Antibody Fv substitutions against a YdhG-like domain-containing protein

Target, a YdhG-like domain-containing protein from Actinomycetes: MAHGRKSTGNEGFSDAERAAMKARAEELRAEGRTTKGATKAAADLEKLLEAIAAMPDDERVIAERIHLIVSETAPQLQGKTWYGMPAWALDGKVVCFFQAAGKFESRYNTFGFQDPATLDDGSMSPTSWAVTAIGASEEQVIRELVTKAVAGI

Starting Fv: VH: EVQLVQSGAEVKKPGDSLKISCKGSGYDVTYYLLGWVRQKPGKGLEWMGIILPEDSIARYSPSSLGQVSISVDKSISTAYLQWSSLKASDTAMYYCARVGDDDDDDAPDFVFAYWGQGTLVTVSS VL: QSVLTQPPSVSAAPGQKVTISCSGSNSNNGEYIFSWYQQLPETAPKLLIYENNKRVSGIPDRFSGSKSGTSATLGITGLQTGDEADYYCGTEDSNSIILVFGTGTKVTVL

The site lay mainly on a target helix running from about Asp15 to Arg29, together with the preceding loop around Phe13 and a second loop bearing Tyr83. Antibody residues are marked heavy or light and numbered sequentially along each chain. All structures and binding changes were computed, and none was checked by experiment. Each step was compared with the baseline, the best design up to that point.

In step 1, heavy Asp109Gly with light Ser96Arg seemed to leave predicted affinity far lower. Heavy Asp109, in CDR-H3, had lain against target Lys22 and formed a salt bridge with Arg29, which glycine cannot do. Light Ser96, in CDR-L3, had only grazed target Asn10 and Phe13. The variant could not be placed reliably, and the two effects could not be separated.

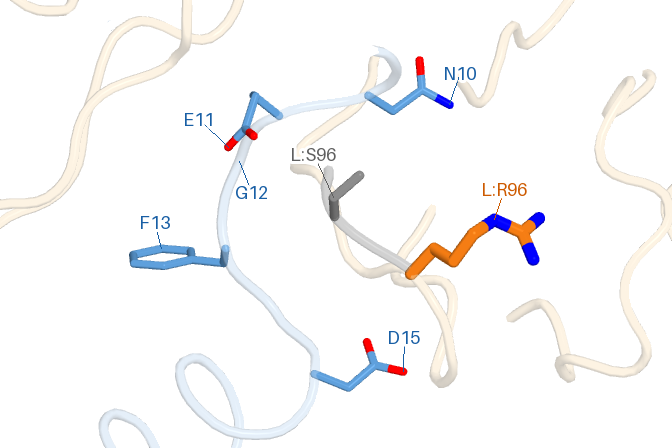
Light Ser96Arg overlaid on the earlier pose near target Asn10, Phe13 and Asp15, with the old side chain gray, the new one orange and target residues blue. Each close-up shows one of several predicted models, with close polar atoms joined by dashes; the description keeps to bonds found in a majority of the models.

Step 2 was heavy Asp109Glu alone, and its predicted outcome was a less stable complex. No dependable pose emerged. Glutamate keeps the charge but reaches farther, so the fit beside target Lys22 and Arg29 probably depended on side-chain length as well.

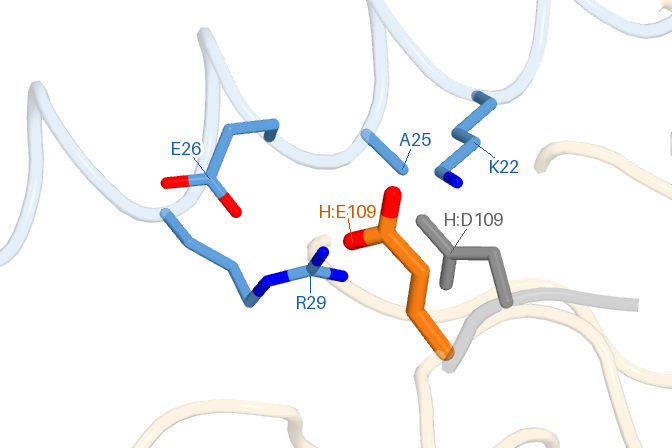
Heavy Asp109Glu overlaid on the earlier pose beside target Lys22, Glu26 and Arg29.

In step 3, heavy Ile50Trp was set against the baseline, and its predicted binding was far inferior. The isoleucine, in CDR-H2, had packed against target Phe13, as did heavy Trp47 and Phe110. The variant's pose was uncertain, but a bulky indole plausibly crowded the space that the target's ring occupied.

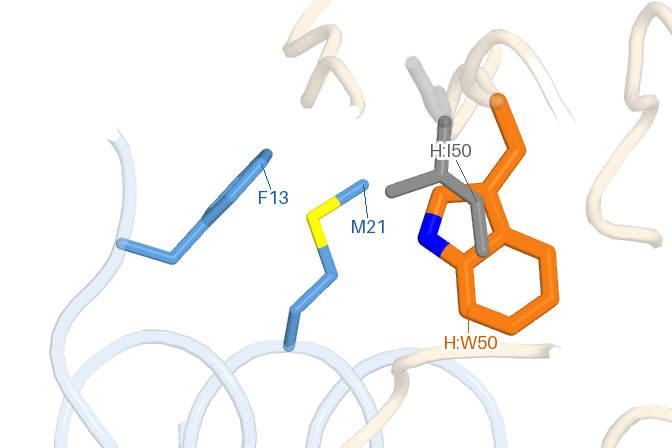
Heavy Ile50Trp with target Phe13 and Met21.

When step 4 introduced heavy Tyr32Asp/Leu52Tyr/Asp109Asn and light Ser96Tyr, predicted binding was greatly weakened. Heavy Tyr32 had rested on target Arg29, and heavy Leu52 on Arg24, Ala25 and Tyr83. The substitutions removed a ring and a charge near target Arg29 and added bulk elsewhere. With no reliable pose, none could be singled out.

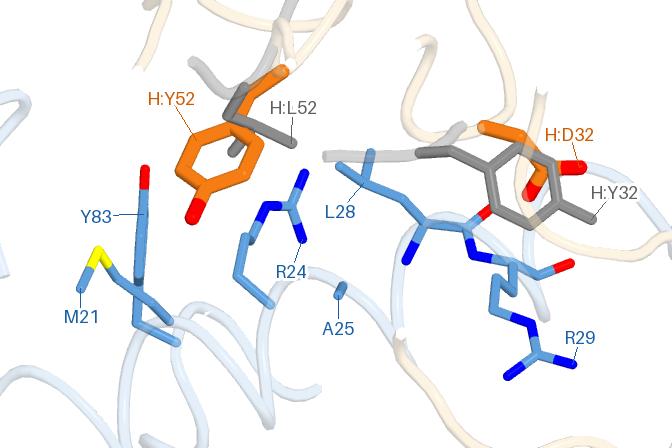
Heavy Leu52Tyr and Tyr32Asp among target Arg24, Ala25, Arg29 and Tyr83.

In step 5, heavy Tyr31Gly appeared to leave predicted affinity higher, and it entered the baseline. The CDR-H1 tyrosine had packed against target Leu28, Arg29 and Gly32. Glycine gave up that packing but kept the backbone hydrogen bond to Arg29. The pose shifted, and heavy Leu33 gained contact with target Met21. Removing the ring may have let the loop settle better along the helix.

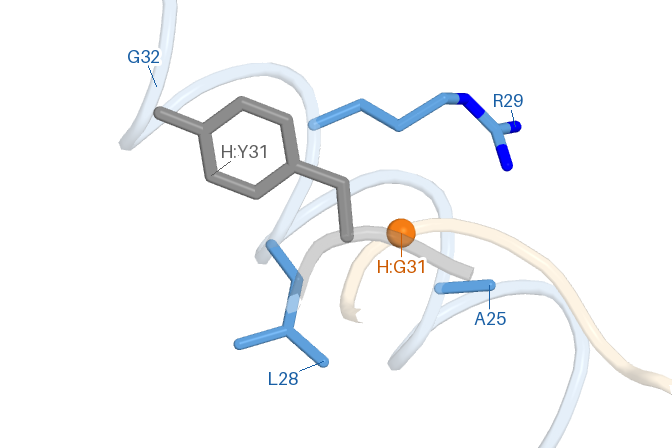
Heavy Tyr31Gly beside target Leu28, Arg29 and Gly32.

Step 6 was heavy Asp55Gly/Ile57Phe, with a strongly destabilized complex as the computed outcome. Heavy Asp55 had made a salt bridge with target Arg24 and a hydrogen bond to Tyr83, while heavy Ile57 only brushed Met21 and Tyr83. Losing the carboxylate was a likely cost, though the added ring may have contributed, and no trustworthy pose was obtained.

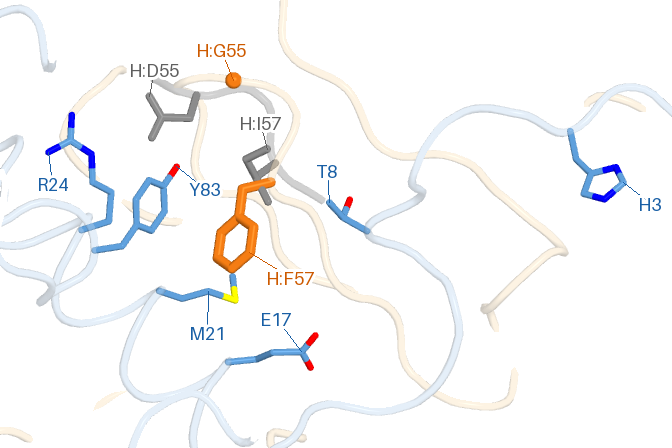
Heavy Ile57Phe and Asp55Gly near target Met21, Arg24 and Tyr83.

In step 7, heavy Ile50Phe/Glu54Gln/Arg59Ile with light Ile98Ser was compared with the baseline, and its modelled binding was inferior. Heavy Phe50 lost the isoleucine's packing on target Phe13, and heavy Ile59 lost the arginine's salt bridge to Glu17. Heavy Gln54 still lay on target Leu28, and light position 98 still just touched Arg18. The pose moved, gaining contacts with target Ala25 and Lys22 but dropping others, including the bond from heavy Gly31 to Arg29.

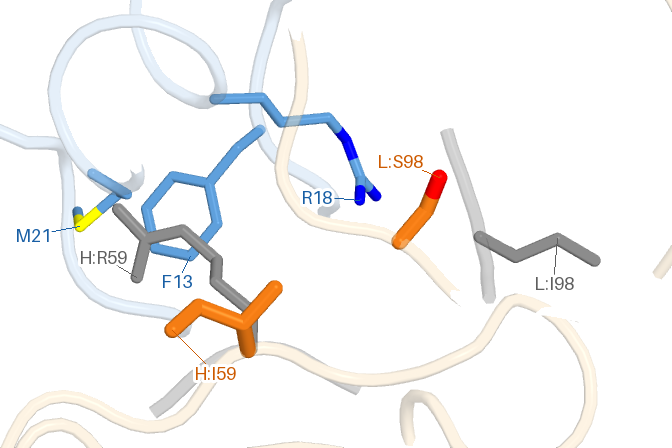
Heavy Arg59Ile and light Ile98Ser near target Phe13, Arg18 and Met21, with the old binder overlaid on the new pose.

When light Glu92Ser/Ser94Gly/Ile97Thr/Ile98Ala was introduced in step 8, predicted binding improved, and all four were carried forward. These CDR-L3 positions had only skimmed the target in the baseline. Light Thr97 now hydrogen-bonded to the backbone of target Glu11, packed on Gly12 and paired backbone to backbone with Phe13. Light Ser92 packed on target Arg18, while light Gly94 and Ala98 remained marginal. Heavy Asp102, Asp104 and Ala107 also gained polar contacts with target Lys22. Smaller side chains may have allowed a closer approach, but the gain belonged to the set.

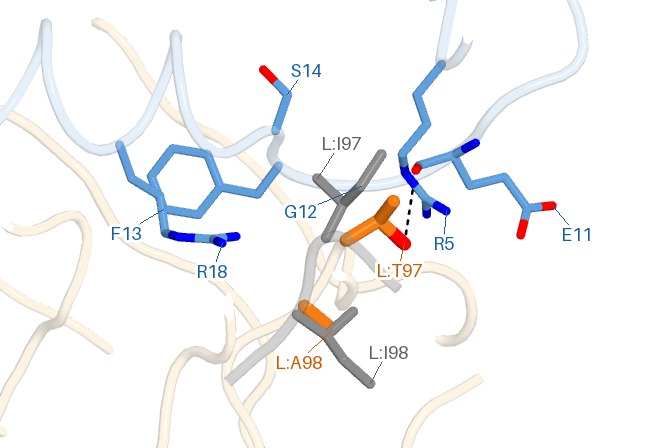
Light Ile97Thr and Ile98Ala near target Glu11, Gly12, Phe13 and Arg18.

In step 9, heavy Ile57His with light Ser96Asp seemed to leave predicted affinity about where it was, and the baseline stood. The histidine packed on target Met21 and Tyr83, which isoleucine had only brushed, and hydrogen-bonded to Tyr83. Light Asp96 traded a backbone hydrogen bond with target Arg18 for packing on Ser14 and a bond to the Asp15 backbone. It also brought negative charge close to target Asp15 and Glu105, which may have cancelled the gains.

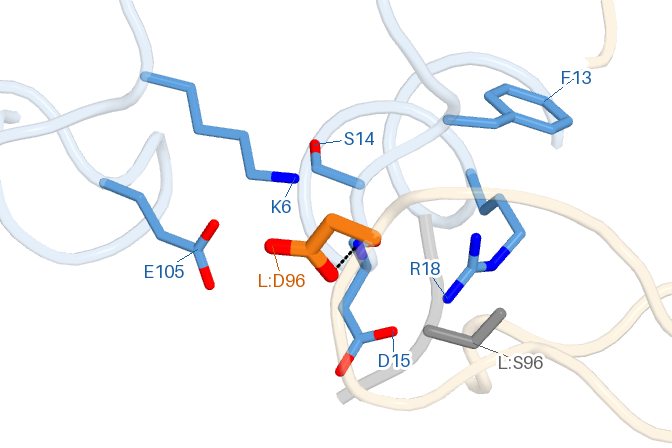
Light Ser96Asp near target Ser14, Asp15, Arg18 and Glu105, with the old binder overlaid on the new pose.

Step 10 was heavy Ile50Tyr/Leu52Pro/Glu54Tyr with light Thr97Val, and the predicted outcome was a much less stable complex. The variant had no convincing pose. Heavy position 50 again carried a ring beside target Phe13, proline may have distorted CDR-H2, and tyrosine added bulk by target Leu28. Valine also lacks the hydroxyl with which light Thr97 could bond to the backbone of target Glu11. Any of these could have mattered.

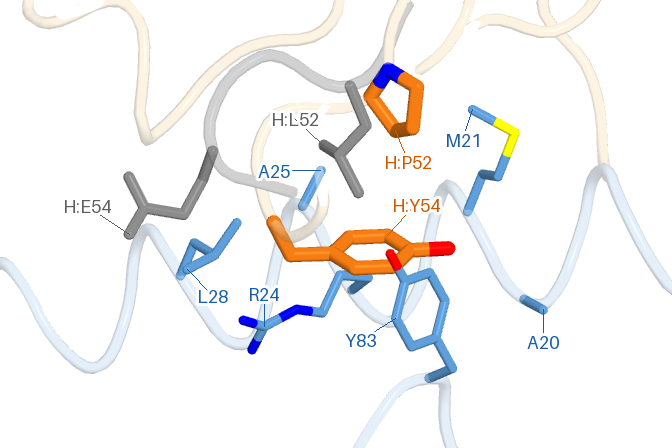
Heavy Glu54Tyr and Leu52Pro overlaid on the earlier pose near target Arg24, Ala25, Leu28 and Tyr83.

In step 11, light Asn28Asp/Asn95Lys was set against the baseline, and its computed binding was superior, so both were kept. Neither position, in CDR-L1 and CDR-L3 respectively, touched the target steadily before or after. Heavy Leu33 gained packing on target Lys22 and heavy Asp105 a salt bridge with Arg29, while light Thr97 lost its backbone pairing with Phe13. The effect was presumably indirect, and the contacts did not explain how it arose.

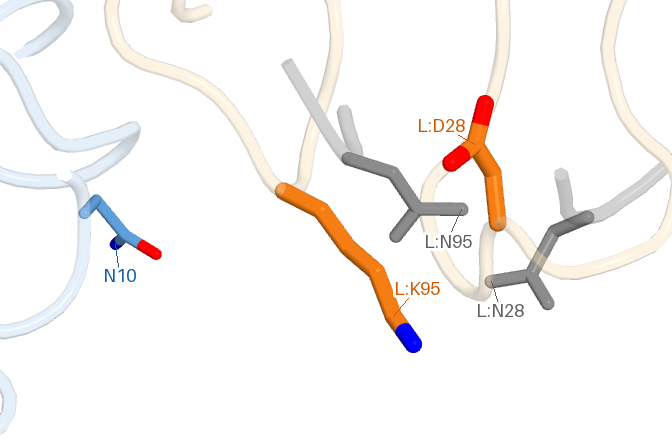
Light Asn95Lys and Asn28Asp with target Asn10.

When step 12 introduced heavy Arg59Thr, predicted binding was sharply weakened. The arginine had packed on target Phe13 and Glu17 and formed a salt bridge with Glu17. Threonine packed on Phe13 and Met21 but offered no charge. The pose shifted, and heavy Asp102 and Asp104 lost their bonds to target Lys22. Consistent with step 7, the bridge to Glu17 appeared to help position the whole Fv.

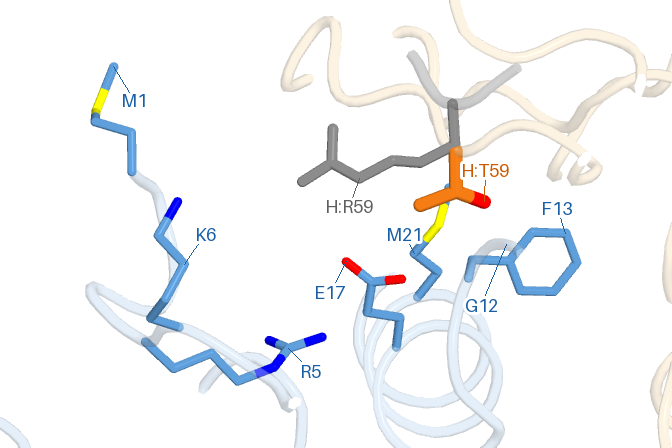
Heavy Arg59Thr near target Phe13, Glu17 and Met21.

In step 13, heavy Thr30Arg/Tyr32Asp/Glu54Arg with light Ser92Asn appeared to leave predicted affinity far lower. Heavy Thr30 and Glu54 had lain by target Leu28, so the new arginines may have been repelled by nearby Arg24 and Arg29. Heavy Tyr32 again lost the ring that had rested on target Arg29, and light Ser92 had only grazed Arg18. Without a credible pose, the cause remained open.

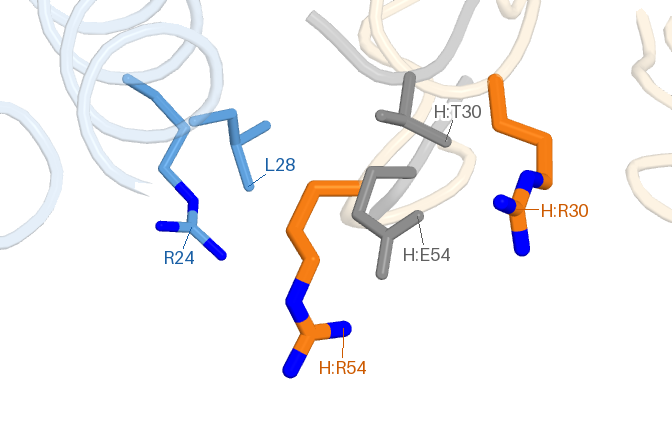
Heavy Glu54Arg and Thr30Arg overlaid on the earlier pose near target Arg24 and Leu28.

Step 14 was light Asn29Leu/Ser92Thr, and the modelled outcome was a destabilized complex. Light position 29 made no lasting target contact in either form, and light Thr92 packed on target Arg18 more fully than serine had. However, heavy Asp104 lost its backbone hydrogen bond to target Lys22, and heavy Asp105 its salt bridge with Arg29. The local contacts did not account for these losses.

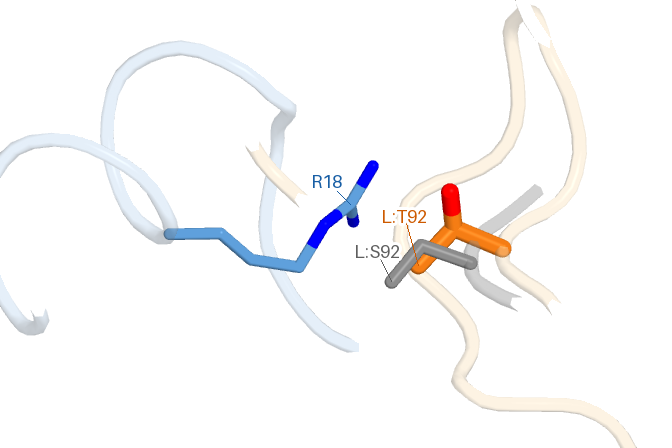
Light Ser92Thr beside target Arg18.

The best design came from step 11 and carried heavy Tyr31Gly with light Asn28Asp/Glu92Ser/Ser94Gly/Asn95Lys/Ile97Thr/Ile98Ala. Its predicted binding was far better than that of the starting Fv, and its interface was modelled with moderate confidence.

Final Fv: VH: EVQLVQSGAEVKKPGDSLKISCKGSGYDVTGYLLGWVRQKPGKGLEWMGIILPEDSIARYSPSSLGQVSISVDKSISTAYLQWSSLKASDTAMYYCARVGDDDDDDAPDFVFAYWGQGTLVTVSS VL: QSVLTQPPSVSAAPGQKVTISCSGSNSDNGEYIFSWYQQLPETAPKLLIYENNKRVSGIPDRFSGSKSGTSATLGITGLQTGDEADYYCGTSDGKSTALVFGTGTKVTVL

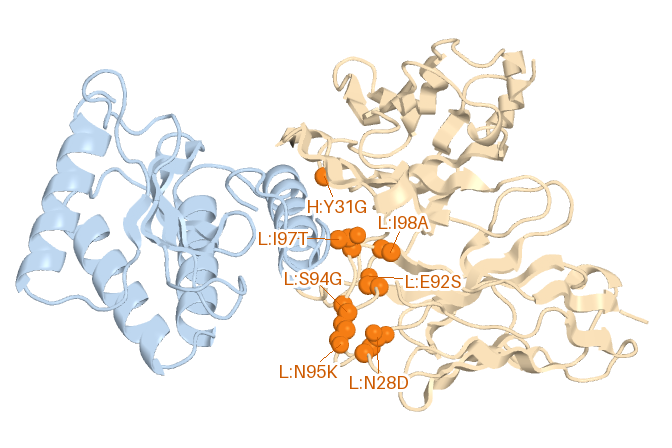
The final complex, with the target pale blue, the binder pale orange and side chains that differ from the start as orange spheres.

Overall, the predictions favored a hydrophobic seat for target Phe13, built from heavy Trp47, Ile50 and Phe110, with complementary charges along the helix. Heavy Arg59 paired with target Glu17, heavy Asp55 with Arg24, heavy Asp102 and Asp109 with Lys22, and heavy Asp105 with Arg29. The favored design kept heavy Tyr32 and Leu52 as packing residues and had glycine at heavy 31. It also had small side chains at light 92, 94 and 98, and threonine at light 97 to meet the target's loop backbone. The predictions argued against aromatic rings at heavy 50, loss of the arginine at heavy 59 and replacement of the aspartate at heavy 109, even by glutamate. Less certainly, since they were tried only in combination, they disfavored removing heavy Asp55 or Tyr32 and placing positive charge near target Arg24.